The target was thiamine-phosphate synthase from Luteibacter, or possibly one domain of it: MTTLLRSRLSGKGVYAITDGPRDDLFAAVEAALAGGARLLQYRDKTTDAERRRAEADELSRICARYGVPFIVNDDVALARETGGGVHLGYPDGSIAEARAQLGPDAIIGVSCYGSIERARQLQAEGADYLGFGAMYASTTKRHATVVSHDVVTQAKALGLPIVAIGGITPDNAQAVIDAGADYLAVVSAIFSASDIQTATRRLADLFDPRPGIIR

The starting design was a 69-residue minibinder: SIEDEVEDLLERLKELVKAGPEAEEEFEEVFEEARELIAELARRGGEEAARRAEEILQMLYNEMNGLEI

Predicted structure:
Amino acid sequence: MTTLLRSRLSGKGVYAITDGPRDDLFAAVEAALAGGARLLQYRDKTTDAERRRAEADELSRICARYGVPFIVNDDVALARETGGGVHLGYPDGSIAEARAQLGPDAIIGVSCYGSIERARQLQAEGADYLGFGAMYASTTKRHATVVSHDVVTQAKALGLPIVAIGGITPDNAQAVIDAGADYLAVVSAIFSASDIQTATRRLADLFDPRPGIIR
Amino acid sequence: SIEDEVEDLLERLKELVKAGPEAEEEFEEVFEEARELIAELARRGGEEAARRAEEILQMLYNEMNGLEI
């Protein structure tokens, strides 16, 4: 699996993110890719290293068949072992440490939350994309900070791909795209849907000037 | 100092995020304690330190709770 920097991130679309084990993981991810997901992140917070490795290996192969970059959440060693890029949040290791293990061609993305200052710093450290969130309030997590859409717009001046995450649904996604997000990162809007492929397509079509032209 | 106590709580929260979802209950308890202590730091005139701590607290909250992921 070869992950190319900027050329693989020059488009726009859906960034699908998994959320732990499920019986139908591979079929679910394949449905999201068939629906038009442009990036896939493997996110699994369990401690089951053997299963995580086997799942990441297979998802990497599936993503390769669709020409979609495969990204591993948090775990640089797993990304190296499966040929993926990595996504790093605040508590994770540095970009420099990840780059040393993954090499110059791997995608390294980062969480900036609501901070342009953090985004500028992480860009200077060599991030390949900048994530911002949460874009919308959680109904169950009362302390969550909602990021102003203006932050996404301001971040465009930095020149890296912008990923928006947090509470994005088909009903509110257009406002985030209009603010300047290049990718919409989603978990439940896709993977909790009864028809994953259609749910993914619905979001992906928002990036198309003539959405919904399907025969 | 109160700043040292805030830093200790933030470091504990980072450990709990790394421990994963099974640490959620303890995370919520330490999070509330940190929120209250940061507010007290601001009231005692440590407004800049409190602002920086609040940013870290929110980043850790987002990481632990996978907000709208």

The site consisted mostly of target loops, including those bearing Tyr90, Tyr113 and Lys141 to Thr145, together with strand residues such as Ile17 and Ile165. The binder met it chiefly through its third helix. All structures and binding outcomes here were predicted computationally, and none was measured. Each round modified the best design so far, termed the reference.

With Q58G and E68D, the binder was predicted to bind about as tightly as the starting design. In the third helix, Gly58 gave up the glutamine's hydrogen bonds to target His143 and Thr145, while Asp68 reached target Val187 from a position that had lacked steady contact. Loss and gain may have offset each other, and neither substitution was kept.

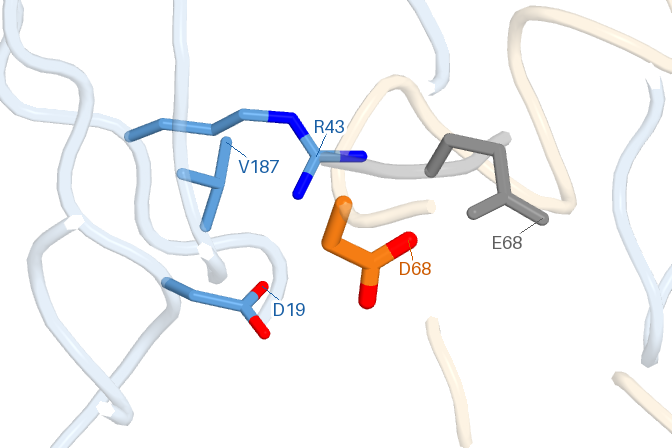
E68D beside target Asp19, Arg43 and Val187, with the old binder laid onto the new pose, the old side chain gray, the new one orange and target residues blue. Each close-up shows one of several predicted models, with close polar atoms joined by dashes; the text counts only contacts that most of the models share.

The binder bearing K14I, I56L and L67Q engaged the target less tightly than the reference in the model. Leu56 preserved the packing on target Tyr90, but Ile14, in the first helix, only grazed target Pro91, on which the lysine had rested. Polar Gln67 lost the leucine's packing on target Lys141 and Ala144. Reduced packing was a plausible cause, though no single substitution could be blamed.

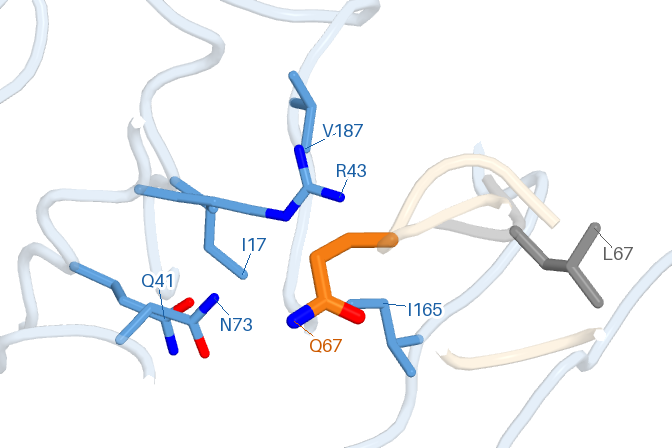
L67Q near target Ile17, Arg43, Ile165 and Val187, with the old binder laid onto the new pose.

N62H alone gave a better predicted binder and became the reference. Both asparagine and histidine at this third-helix position lay against target Tyr113. The imidazole ring may have offered the tyrosine a broader surface, although the contacts themselves showed no new partner.

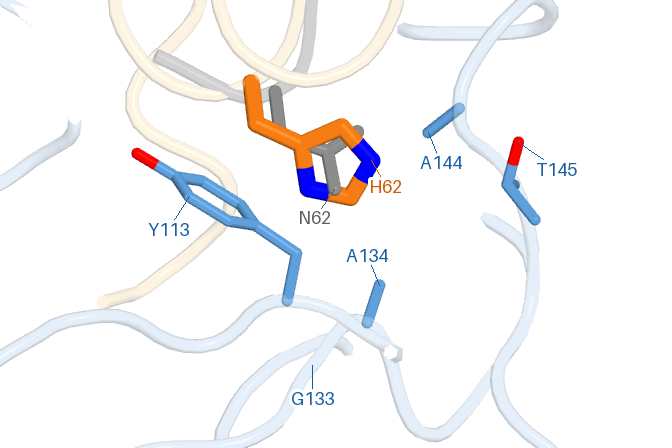
N62H with target Tyr113, Gly133 and Ala134.

Against the reference, K18T and E63D left predicted binding essentially unchanged and were not retained. Thr18, in the first helix, lost the lysine's packing and hydrogen bond with target Pro91. Asp63 kept the glutamate's packing on target Pro91 and Tyr113 and its hydrogen bond to Tyr113, adding hydrogen bonds to target Arg43 and Tyr90. The shorter acid seemed an adequate replacement.

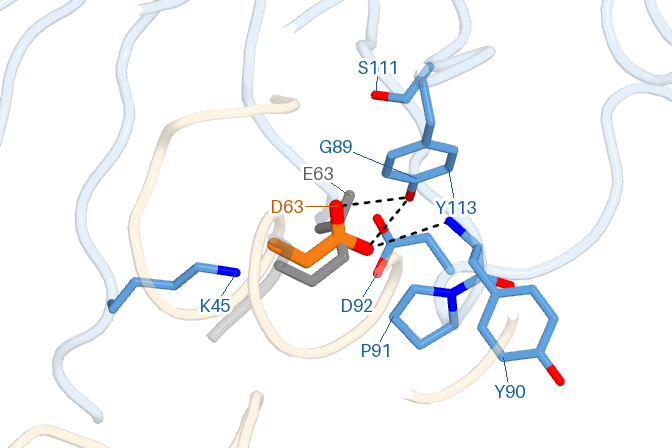
E63D among target Tyr90, Pro91, Asp92 and Tyr113.

The E63K and G66E substitutions together reduced predicted affinity. Binder Glu63 had sat near the like charges of target Asp74 and Asp92, and lysine formed salt bridges with both. Glu66 likewise paired with target Arg43, which the glycine had scarcely reached. However, Lys63 lost the hydrogen bond and packing with target Tyr113, and binder Lys18 left target Pro91. The new, probably solvent-exposed charge pairs apparently did not compensate.

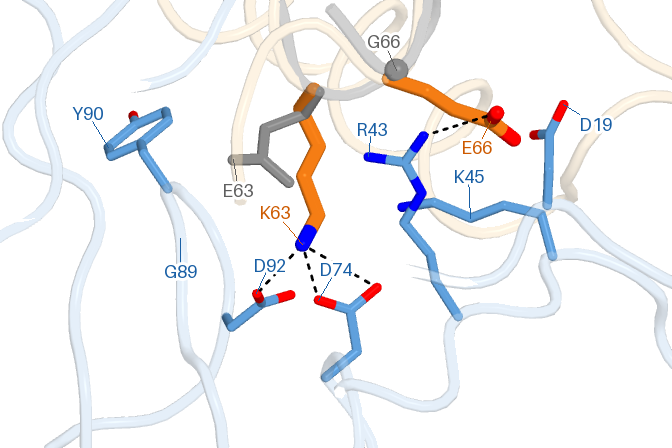
E63K and G66E with target Arg43, Asp74 and Asp92.

With F31Y, N65T and G66I, the binder appeared to bind about as tightly in the model, so the reference stood. Tyr31, in the second helix, rested on target His143 as phenylalanine had, and Thr65 stayed against target Lys141. Ile66 added nonpolar contact with target Ala134 and Ile165, but binder Gln58 lost its hydrogen bonds to the backbone of target His143 and Thr145, possibly cancelling a gain.

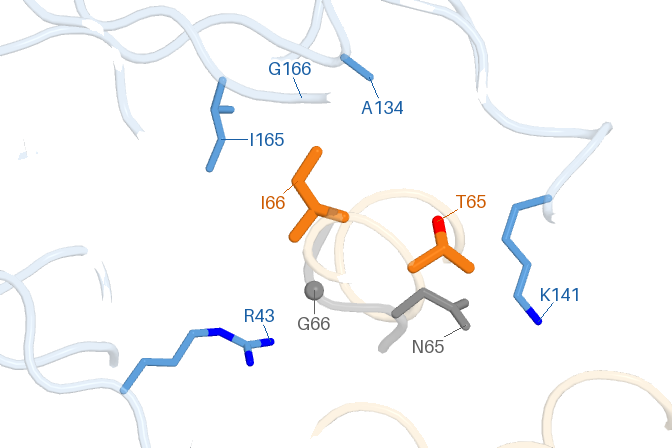
G66I and N65T near target Ala134, Lys141 and Ile165.

The binder bearing L67Y was expected to engage the target about as tightly as the reference. Near the end of the third helix, the tyrosine settled on target Ile165 in place of the leucine's partners, target Lys141 and Ala144. This looked like an even exchange of packing, and the leucine was retained.

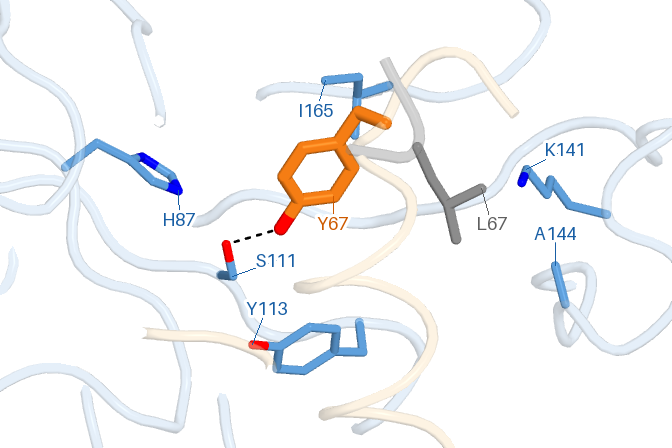
L67Y with target Lys141, Ala144 and Ile165.

E63I gave a far worse predicted binder. Isoleucine removed the like-charge pairing with target Asp74 and Asp92 and still touched target Pro91, but it could not hydrogen bond to target Tyr113. Both it and binder His62 ceased to pack on that ring. Since aspartate had preserved the hydrogen bond and lysine had not, holding Tyr113 seemed to matter more than relieving repulsion.

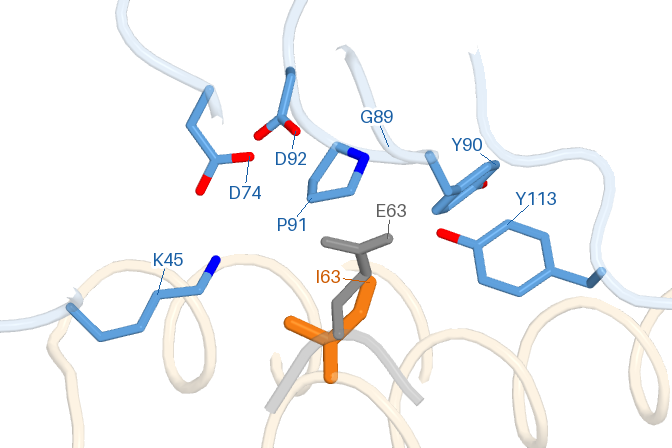
E63I among target Asp74, Pro91, Asp92 and Tyr113.

Against the reference, E32N and G66I were predicted to yield a better binder, and both were carried forward. Asn32, in the second helix, lost the glutamate's hydrogen bond to target His143. Ile66 supplied a hydrophobic side chain against target Ile165, while binder His62 reached target Gly133 and binder Leu67 met target Arg43 and Val187. This added packing was an appealing explanation, but G66I was never isolated and had brought no net gain alongside F31Y and N65T.

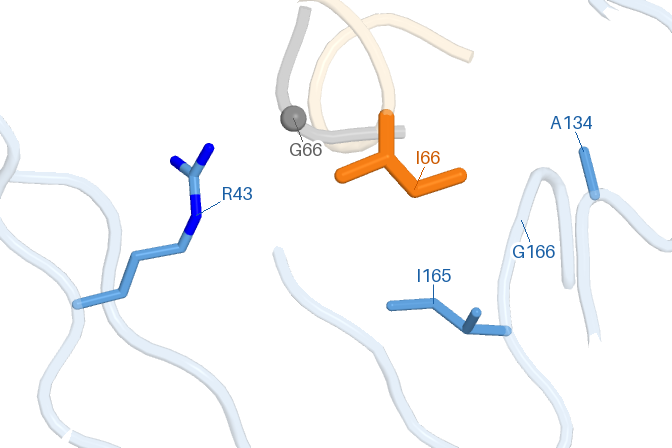
G66I with target Arg43, Ala134, Ile165 and Gly166.

The F31Y and E63D substitutions were roughly neutral for predicted affinity and were not adopted. Tyr31 again matched the phenylalanine's contact with target His143. Asp63 no longer packed on target Pro91 but kept its packing and hydrogen bond with target Tyr113, supporting the inference that the tyrosine was the important partner.

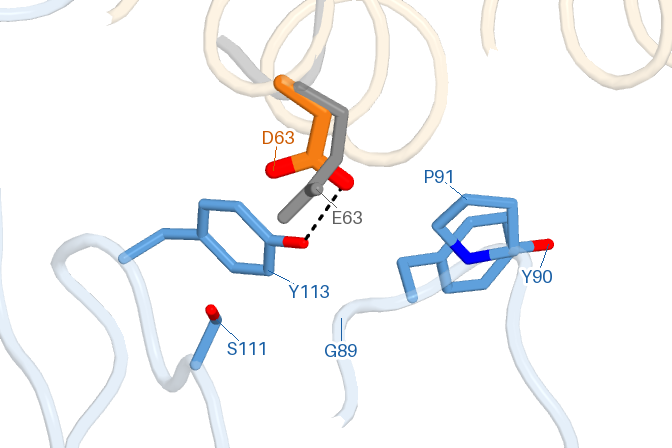
E63D near target Tyr90, Pro91 and Tyr113.

With F31Y and I69D, the binder was predicted to bind less tightly. Tyr31 remained on target His143. In the reference, the C-terminal Ile69 lay against target Ala134, Ser138, Lys141 and Ala144, and aspartate traded this packing for hydrogen bonds to target Ser138, Thr140 and Ser188. Binder Ile66 also left target Ile165, suggesting that the end of the helix had loosened.

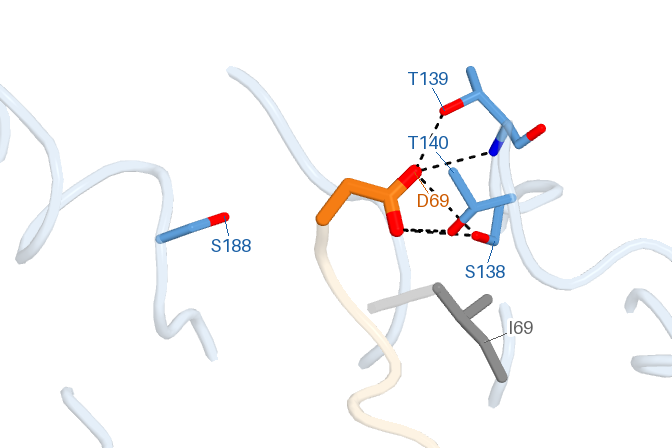
I69D beside target Ser138, Thr140 and Ser188, with the old binder laid onto the new pose.

The binder bearing F31Y, N65T and I69D also engaged the target less tightly than the reference in the prediction. Tyr31 kept its contact, whereas Thr65 packed on target Lys141 without the hydrogen bond that asparagine made in this reference. Asp69 merely brushed target Ser138 to Thr140 and Ser188, again giving up the isoleucine's packing.

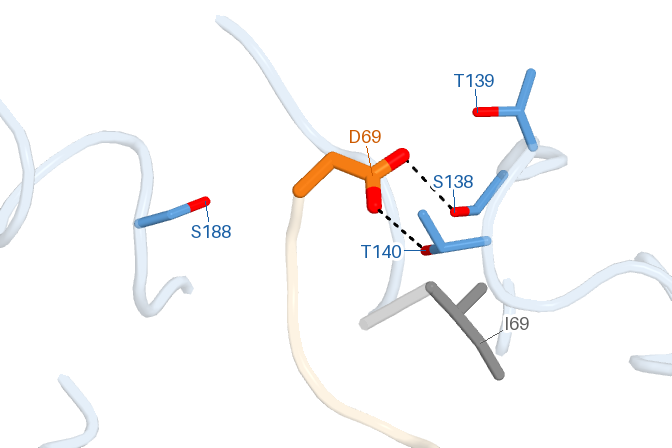
I69D near target Ser138, Thr139, Thr140 and Ser188, with the old binder laid onto the new pose.

G20Y, Q58H and L60M together produced a far poorer predicted binder. His58 retained the hydrogen bond to target Thr145, and Met60 the packing on target Tyr90. Tyr20, in the loop after the first helix, lay on target Lys45 and Thr46, while binder Pro21 lost Lys45. Replacing a loop glycine can strain the backbone, but the contacts did not explain so large a decline.

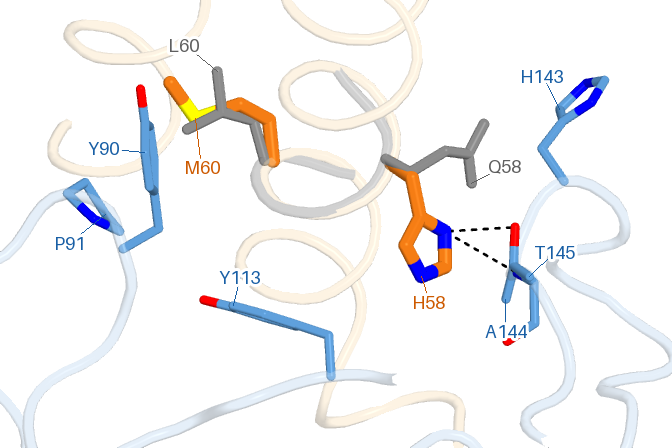
Q58H and L60M with target Tyr90, His143 and Thr145.

Against the reference, I69D alone was predicted to leave a poorer binder. The aspartate made only glancing contact with target Ser138, Thr140 and Ser188, and binder Glu24 and Asn65 lost their polar links to target Lys141. As in both combinations containing it, binder His62 parted from target Gly133. The substitution thus sufficed for a decline, probably because a small charged side chain could not replace the isoleucine's nonpolar packing.

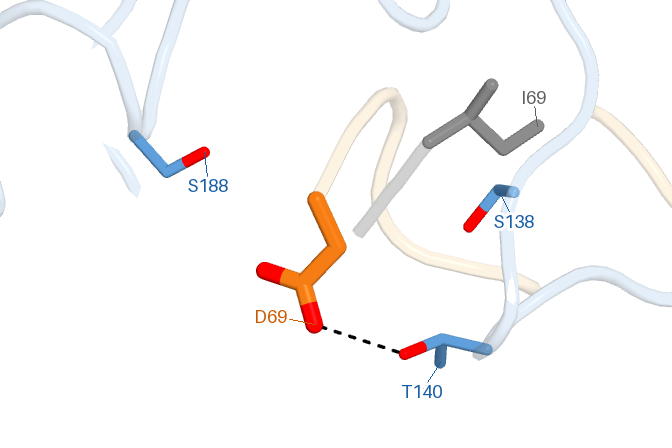
I69D with target Ser138, Thr140 and Ser188, the old binder laid onto the new pose.

The V6I, L67Y and E68S substitutions enhanced predicted affinity and were carried forward. Position 6, in the first helix, had no steady target contact before or after. Ser68 gave up the glutamate's salt bridge with target Lys141 and backbone hydrogen bond to target Ser138. Tyr67 kept the leucine's contacts with target Arg43 and Val187, left target Asp19, and extended to target Ile17 and Ile165, while binder His62 gained a hydrogen bond to the backbone of target Gly133. The larger ring may have filled this largely hydrophobic patch better, but since L67Y alone had been neutral earlier, any benefit presumably depended on its neighbours.

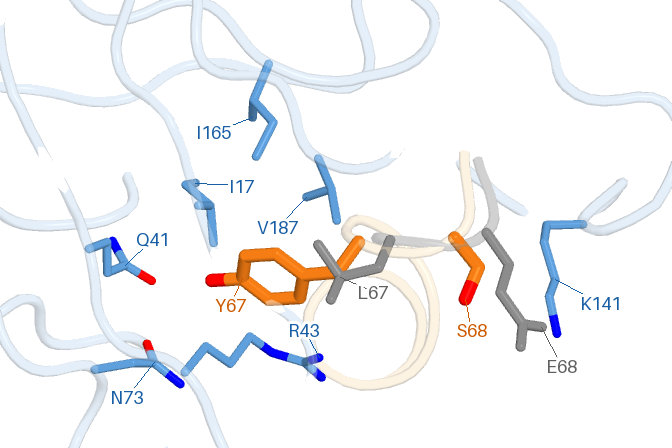
L67Y and E68S with target Ile17, Arg43, Lys141, Ile165 and Val187.

This design, carrying V6I, E32N, N62H, G66I, L67Y and E68S, was the best overall and was predicted to bind far better than the starting design, with a confidently modelled interface: SIEDEIEDLLERLKELVKAGPEAEEEFEEVFNEARELIAELARRGGEEAARRAEEILQMLYHEMNIYSI

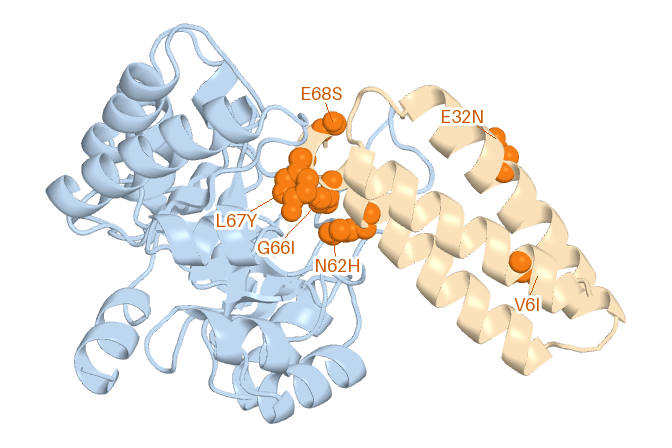
The final complex, with the target pale blue, the binder pale orange and side chains differing from the start as orange spheres.

Overall, the predictions favored an interface carried by the binder's third helix and C-terminus. The clearest preferences were histidine over asparagine at position 62 and an acid at position 63, both engaging target Tyr113, together with isoleucine over aspartate at position 69. With less certainty, they favored hydrophobic bulk at position 66 and an aromatic ring at position 67, against target Ile165 and its surroundings. Binder Ile56, Met59 and Leu60 provided nonpolar cover for target Tyr90, while binder Phe31, Tyr61 and Asn65 held target Lys141 to Ala144 between them, although these roles were less directly tested. The models argued against sacrificing the Tyr113 hydrogen bond to improve charge complementarity, and against exchanging C-terminal packing for polar contacts.